# Mutating a minibinder against a Bacillaceae DUF1128 domain-containing protein

The target is a DUF1128 domain-containing protein from Bacillaceae.

Target sequence: MDLSVKSGENVAFMLEQMQKQMQVVNSGVMKPEDYDIEQYDDLKDLHAYVMKKNHFSVRETEGIIQELSDLRKK

Starting binder: MEKEEEEEIEEEVELLIERVEKILKNGKKPNRIEIRILIKMIKDLIKQAENYSPGESEKFRKETIKVLKELLKELEKILEEEEEEEEKQ

Predicted starting complex, target first:
């Protein structure tokens, strides 16, 4: 998957990967339709950050979820 | 009141200090996403410390919040400097 190409398919892919990496279930922030292209680079950076980590504390998981929530369409 | 809660909060603060110090020592451009996440974590921990055992461990609470606010200031400064550099480009 070439993430340098901004697309809705890549948004969905990154969210799915982050969800699996963090072991998060039923999070309201994992809906691809809630993100637009204007926030794509920030989402890509967040995805890269999440995929480099193997462990997430509860507090860090909540911080990442809040960051995703902040990236959603206003 | 509980010494276990104080120890848990102290341990988290020490880990946060270490993470922020590594960011400050890094000569490369800081990771904006990591900094924003750390800010959220620090703010949440400040709220926890503010609600901790009112009246019995006031010194611990005040010192912990002071350290956390100092960390928060350092991280926010980094973000402000990066926003200013982006506006100039």
């Amino acid at each position: 998957m070439d993430l340098s190409v901004k697309s809705g398919e890549n948004v969905a892919f990154m969210l799915e990967q982050m969800q699996k990496q963090m072991q998060v279930v039923n999070s309201g922030v994992m809906k691809p339709e809630d993100y637009d292209i204007e926030q794509y680079d920030d989402l890509k950076d967040l995805h890269a950050y999440v995929m480099k980590k193997n462990h997430f504390s509860v507090r860090e998981t909540e911080g990442i979820i809040q960051e995703l929530s902040d990236l959603r369409k206003k | 009141m509980e010494k276990e809660e104080e120890e848990e909060i102290e341990e988290e603060v020490e880990l946060l200090i270490e993470r922020v110090e590594k960011i400050l020592k890094n000569g490369k451009k800081p990771n904006r996403i990591e900094i924003r996440i750390l800010i959220k974590m620090i703010k949440d921990l400040i709220k926890q410390a503010e609600n901790y055992s009112p009246g019995e461990s006031e010194k611990f609470r005040k010192e912990t919040i002071k350290v956390l606010k100092e960390l928060l200031k350092e991280l926010e400064k980094i973000l402000e400097e990066e926003e200013e550099e982006e506006e100039k480009q």

All structures and binding changes here are computed, not measured.

## Trial 1

Arg19Ser + Arg36Ser + Ile37Phe + Met41Val changes binder arginines paired with target Glu60 and Glu67, an isoleucine against target Tyr49 and Ile64, and a methionine against target Arg59 and Glu60. The combination is predicted to weaken binding greatly. No reliable pose emerges, so the damage cannot be traced to any one mutation.

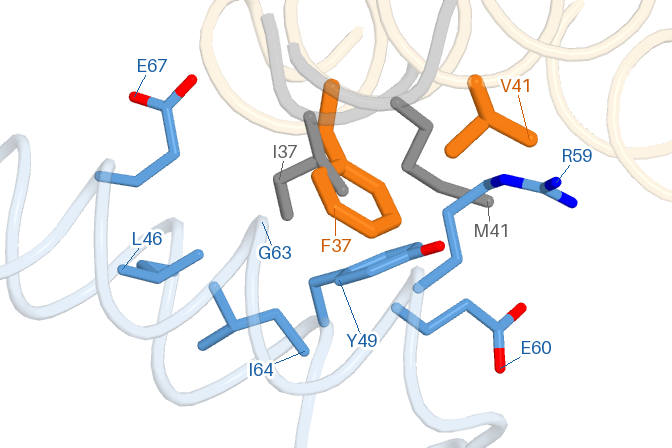
Ile37Phe + Met41Val near target Tyr49, Arg59, Glu60 and Ile64, with old side chains gray, new ones orange and target residues blue. In every panel, a dashed line is a polar contact in that particular model; only those that persist from model to model count as bonds in the text.

## Trial 2

Asp44Asn neutralizes a binder carboxylate that pairs with target Arg59 but lies near target Glu62. The variant is expected to bind on par with the parent sequence, which stays. Asn44 hydrogen-bonds to target Gln66; that bond and reduced repulsion may offset the lost salt bridge.

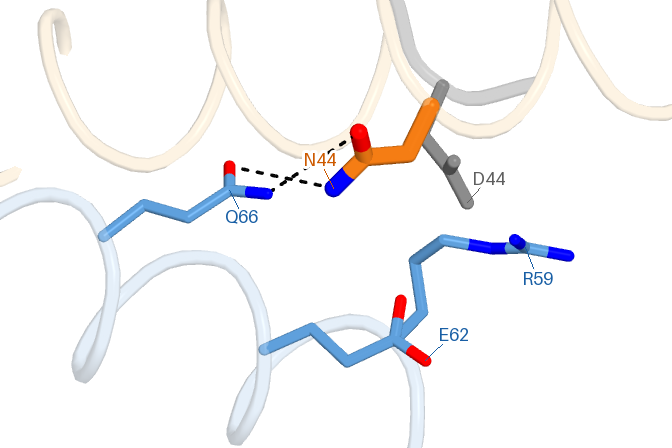
Asp44Asn with target Arg59, Glu62 and Gln66.

## Trial 3

Ile33Val + Ala49Leu trims a binder side chain lying against target Asp45, Leu46 and Tyr49, and enlarges one outside the interface. The predicted call is enhanced binding, and this becomes the parent sequence. Val33 keeps the Asp45 and Leu46 contacts, Leu49 makes no lasting contact, and binder Arg36 gains a salt bridge to target Asp42. Either a better fit or a steadier helix could be responsible.

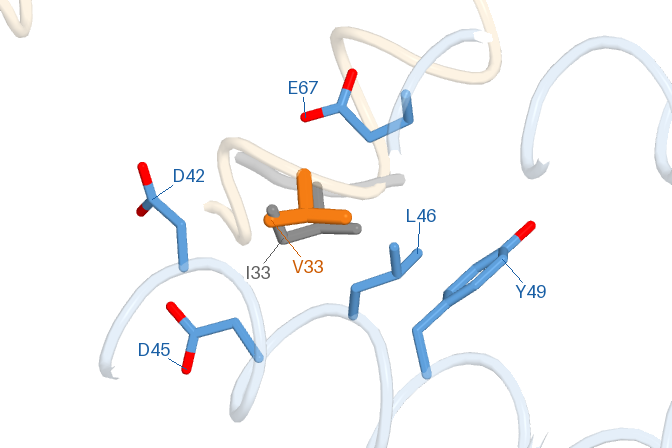
Ile33Val near target Asp45, Leu46 and Tyr49.

## Trial 4

Arg19Leu + Met41Glu replaces the arginine bonded to target Tyr49 and Glu60, and the methionine resting on target Arg59 and Glu60. In the model, this is a major setback for binding. Leu19 disengages, while Glu41 sits beside Glu60, probably turning an attraction to that acid into repulsion.

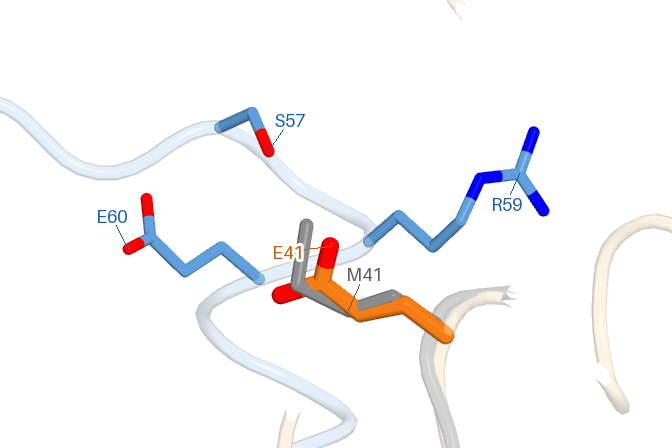
Met41Glu with target Ser57, Arg59 and Glu60.

## Trial 5

Glu12Asp + Arg36Gln alters binder salt bridges, from position 12 to target Arg59 and from 36 to target Asp42 and Glu67. The pair is predicted to weaken binding. The binder docks differently, with Asp12 against target Val58 and Gln36 against target Ser27, suggesting that the original side chains help set its orientation.

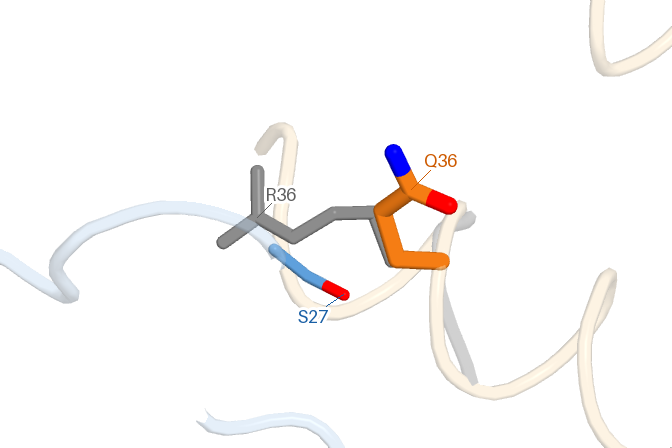
Arg36Gln near target Ser27, with the old binder laid onto the new pose.

## Trial 6

Lys40His + Met41His + Leu45Ile + Gln48Trp remodels the binder's second helix. Lys40 pairs with target Glu67 and Asp70, and the other three contact target Arg59. We expect far weaker binding than with the parent sequence. Lys40's salt bridges vanish, Ile45 only grazes Arg59, Trp48 finds no steady partner, and binder Arg19 lets go too. Histidine, mostly uncharged, is probably a poor substitute for lysine, though the blame may be shared.

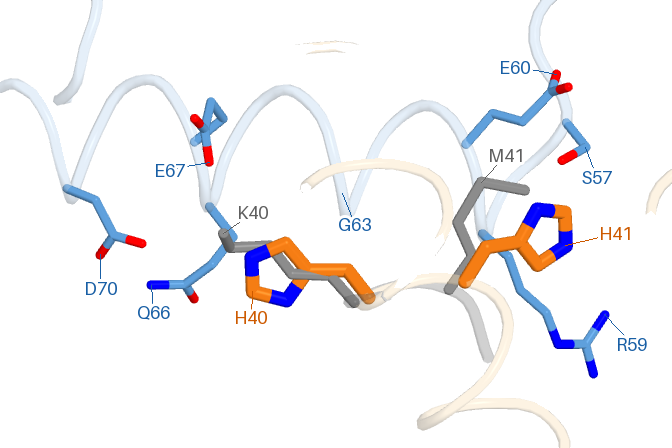
Lys40His + Met41His near target Arg59, Gln66, Glu67 and Asp70.

## Trial 7

Glu12Gln + Val33Met + Arg36His + Met41Tyr changes two binder residues touching target Arg59, the valine on target Asp45 and Leu46, and the arginine bridging target Asp42 and Glu67. The prediction is sharply reduced binding. Met33 reaches Asp42 and binder Asn31 engages Asp45, but binder positions 12, 19 and 36 lose their salt bridges, which likely outweighs those gains.

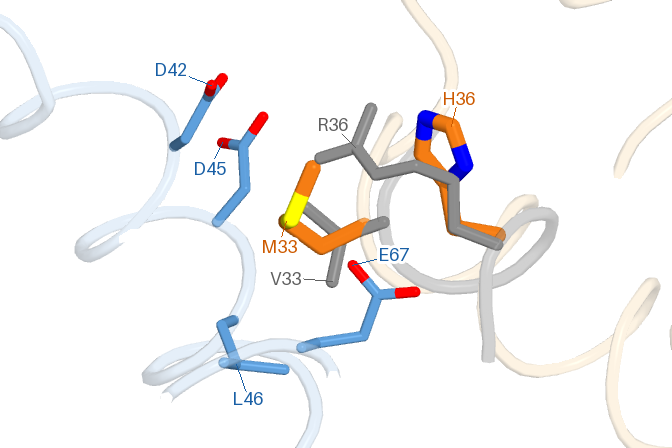
Val33Met + Arg36His with target Asp42, Asp45, Leu46 and Glu67.

## Trial 8

Arg36Lys keeps the positive charge that pairs with target Asp42 and Glu67. Introduced into this binder, it is a predicted improvement and is carried forward. Lys36 lies against Glu67 without either salt bridge, while binder Val33 settles onto target Tyr49 and binder Lys40 onto Glu67. The slimmer side chain may let its neighbors seat more closely.

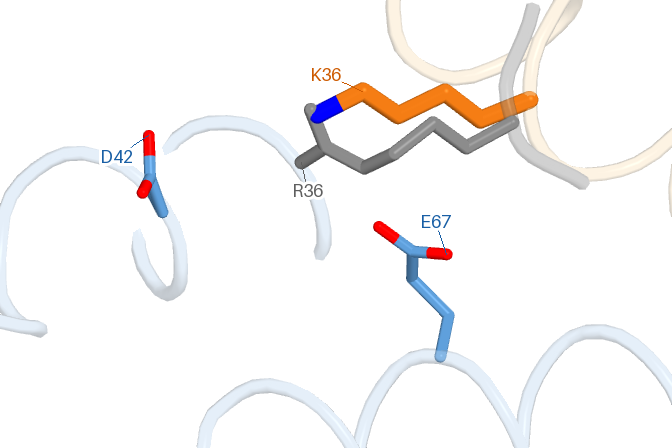
Arg36Lys with target Asp42 and Glu67.

## Trial 9

Glu12Asp + Gln48Leu + Glu56Ile + Lys88Ala changes two polar partners of target Arg59 and two binder residues outside the interface. The set is computed to weaken binding severely. Asp12 keeps the salt bridge but loses the close packing, and Leu48 cannot hydrogen-bond through its side chain. A looser hold on Arg59 is plausible, though the remote mutations may contribute.

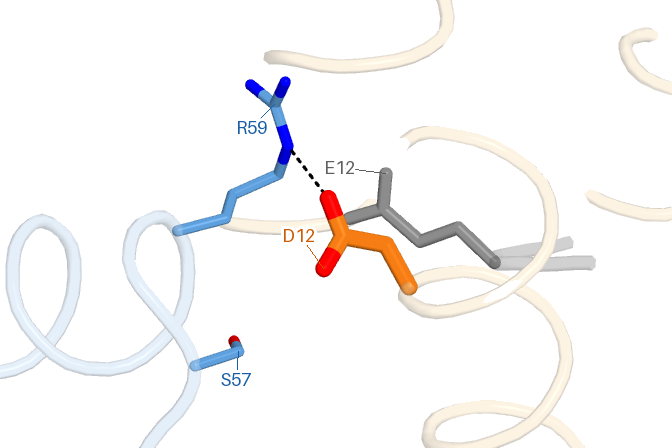
Glu12Asp with target Ser57 and Arg59.

## Trial 10

Glu12Asp alone shortens the binder acid that both lies along target Arg59 and pairs with its charge. This variant is predicted to bind more weakly than the parent sequence. The salt bridge survives but the packing does not, so glutamate's extra methylene appears to matter.

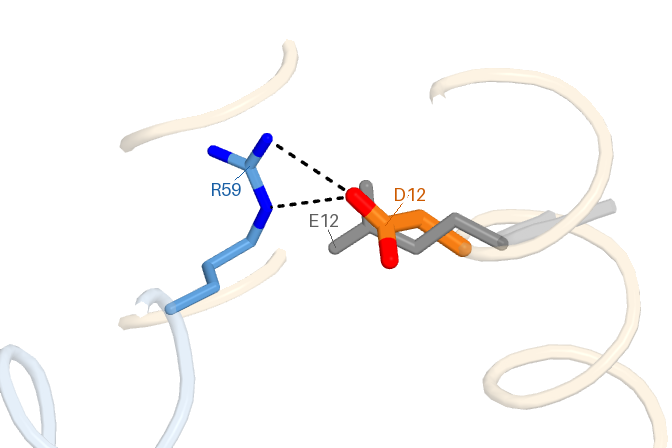
Glu12Asp with target Arg59.

## Trial 11

Glu12Asp + Lys40Asn combines that shortening beside target Arg59 with replacement of the lysine bridging target Glu67 and Asp70. The predicted call is reduced binding. Asn40 hydrogen-bonds to the backbone of target Gly63 but loses both acids. Since Glu12Asp is unfavorable alone, the cost of Lys40Asn is unclear.

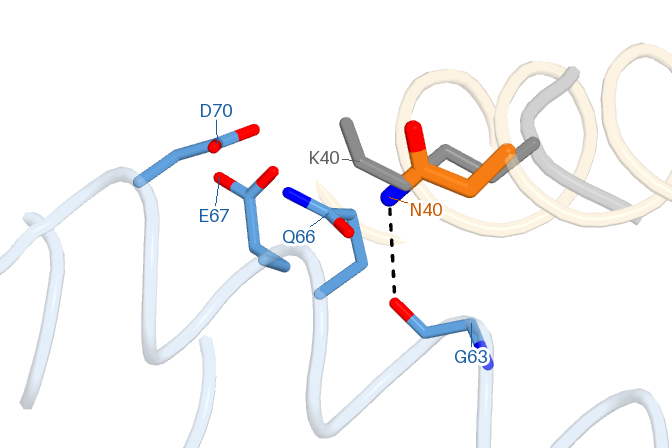
Lys40Asn with target Gly63, Gln66, Glu67 and Asp70.

## Trial 12

Ile37Lys + Met41Glu puts charges where the binder lies against target Tyr49, Ile64, Arg59 and Glu60. For predicted binding, this is a large setback. The model finds no dependable pose, perhaps because burying charges in the middle of the interface costs too much solvation energy.

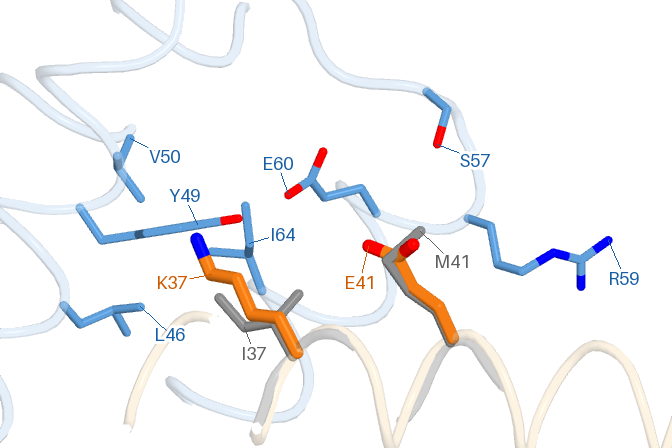
Ile37Lys + Met41Glu laid onto the earlier pose, near target Tyr49, Arg59, Glu60 and Ile64.

## Trial 13

Glu34Leu + Lys40Asn replaces a glutamate against target Tyr49 and the lysine paired with target Glu67 and Asp70. Together they are predicted to weaken binding greatly. Leu34 still touches Tyr49, but binder Val33 no longer does, and Asn40 again trades salt bridges for a backbone bond to target Gly63. These losses may compound each other.

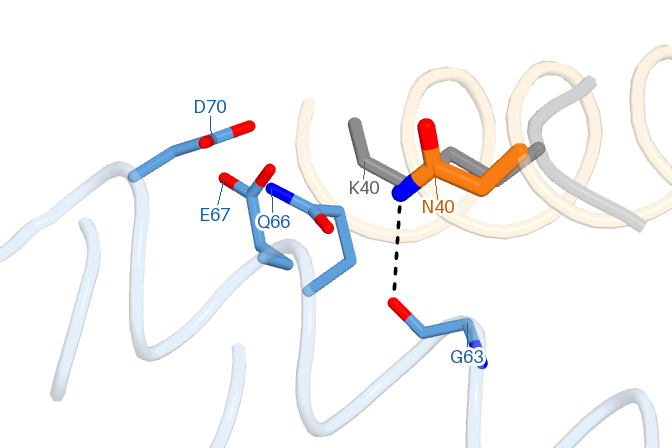
Lys40Asn near target Gly63, Gln66, Glu67 and Asp70.

## Trial 14

Glu34Tyr + Lys40Asn + Asp44Ile + Gln48Ile changes the same partners of target Tyr49, Glu67 and Asp70, plus two polar contacts to target Arg59. Binding is expected to match the parent sequence, which is retained. Tyr34 stays on Tyr49, Asn40 bonds to target Gly63, and Ile48 merely brushes Arg59. Ile44 rests against Arg59 and target Glu62 without charge repulsion, possibly compensating for the lost salt bridges.

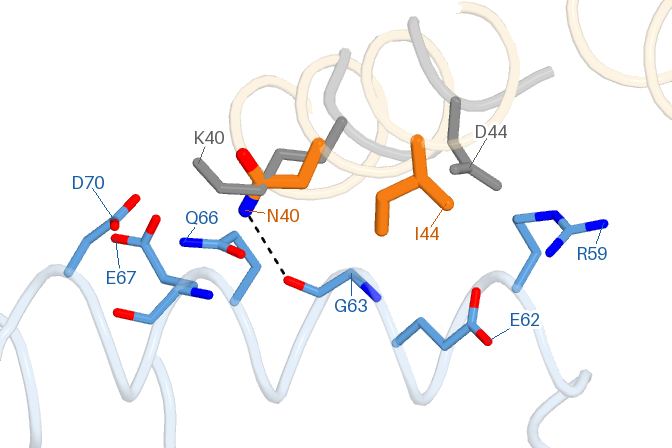
Lys40Asn + Asp44Ile near target Arg59, Glu62, Gly63 and Gln66.

## Trial 15

Leu15Glu + Ile42Ala + Glu82Ile + Glu87Ala spans all three binder helices, at positions without lasting target contact. The prediction is enhanced binding, and this becomes the parent sequence. The new residues also stay clear of the target. Binder Lys36 gains a salt bridge to target Glu67, but the contacts do not explain how these mutations help.

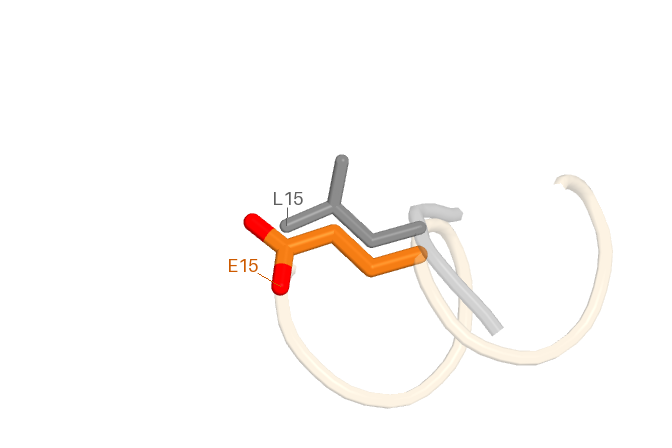
Leu15Glu, with no target residue close enough to draw.

## Trial 16

Glu34Leu + Lys36Arg + Met41Glu + Leu45Gln alters binder contacts with target Tyr49, Glu67, Glu60 and Arg59. In the model, it is a severe setback for binding, and no trustworthy pose remains. Glu41 may again repel Glu60, and Lys36Arg undoes an earlier gain.

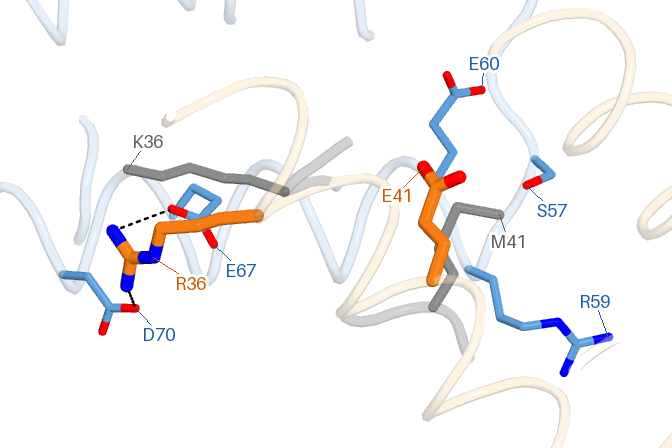
Met41Glu + Lys36Arg near target Arg59, Glu60 and Glu67.

## Trial 17

Arg19Met + Gln48Ile removes the arginine's bonds to target Tyr49 and Glu60 and the glutamine's bond to target Arg59. The pair is predicted to weaken binding. Met19 hardly reaches the old partners, Ile48 leans on Arg59, and binder Lys40 loses target Glu67. Nonpolar contact apparently cannot repay the lost polar bonds here.

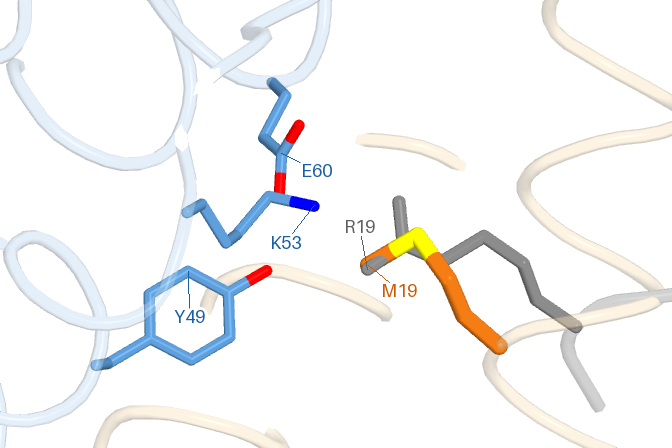
Arg19Met with target Tyr49, Lys53 and Glu60.

## What the target wants

The best design comes from trial 15. It carries Leu15Glu + Ile33Val + Arg36Lys + Ile42Ala + Ala49Leu + Glu82Ile + Glu87Ala and is predicted to bind far better than the starting binder.

Final sequence: MEKEEEEEIEEEVEELIERVEKILKNGKKPNRVEIKILIKMAKDLIKQLENYSPGESEKFRKETIKVLKELLKELEKILEEIEEEEAKQ

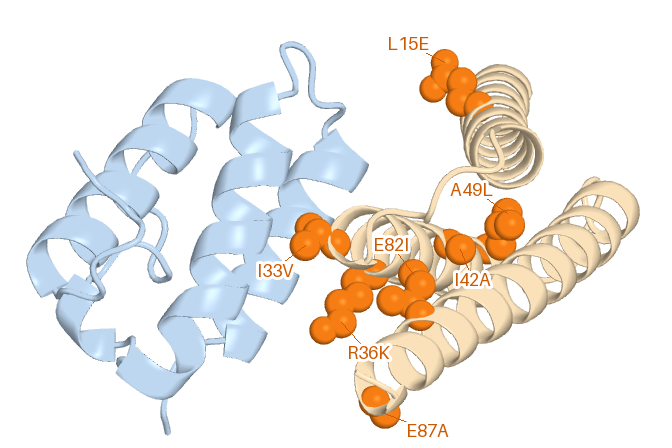
The final complex, with the target pale blue, the binder pale orange and mutated side chains as orange spheres.

The predictions favor a nonpolar center flanked by complementary charges. Binder Val33, Ile37 and Met41 cover target Leu46, Tyr49, Ile64, Arg59 and Glu60. Every variant replacing Ile37 or Met41 fares much worse, although neither is changed alone.

Around this center, the target's acids are met by basic binder residues: Arg19 for Glu60, Lys36 for Glu67, and Lys40 for Glu67 and Asp70. Target Arg59 is held by binder Glu12, Asp44, Leu45 and Gln48. Single mutations give the clearest preferences: glutamate over aspartate at binder position 12, lysine over arginine at 36, and no need for a charge at 44.

The predictions argue against charging the binder's nonpolar center, shortening Glu12 or removing Arg19. Losing Lys40 is tolerated only in one combination, alongside changes at 34, 44 and 48. Positions away from the interface also deserve attention, since they can improve predicted binding without touching the target.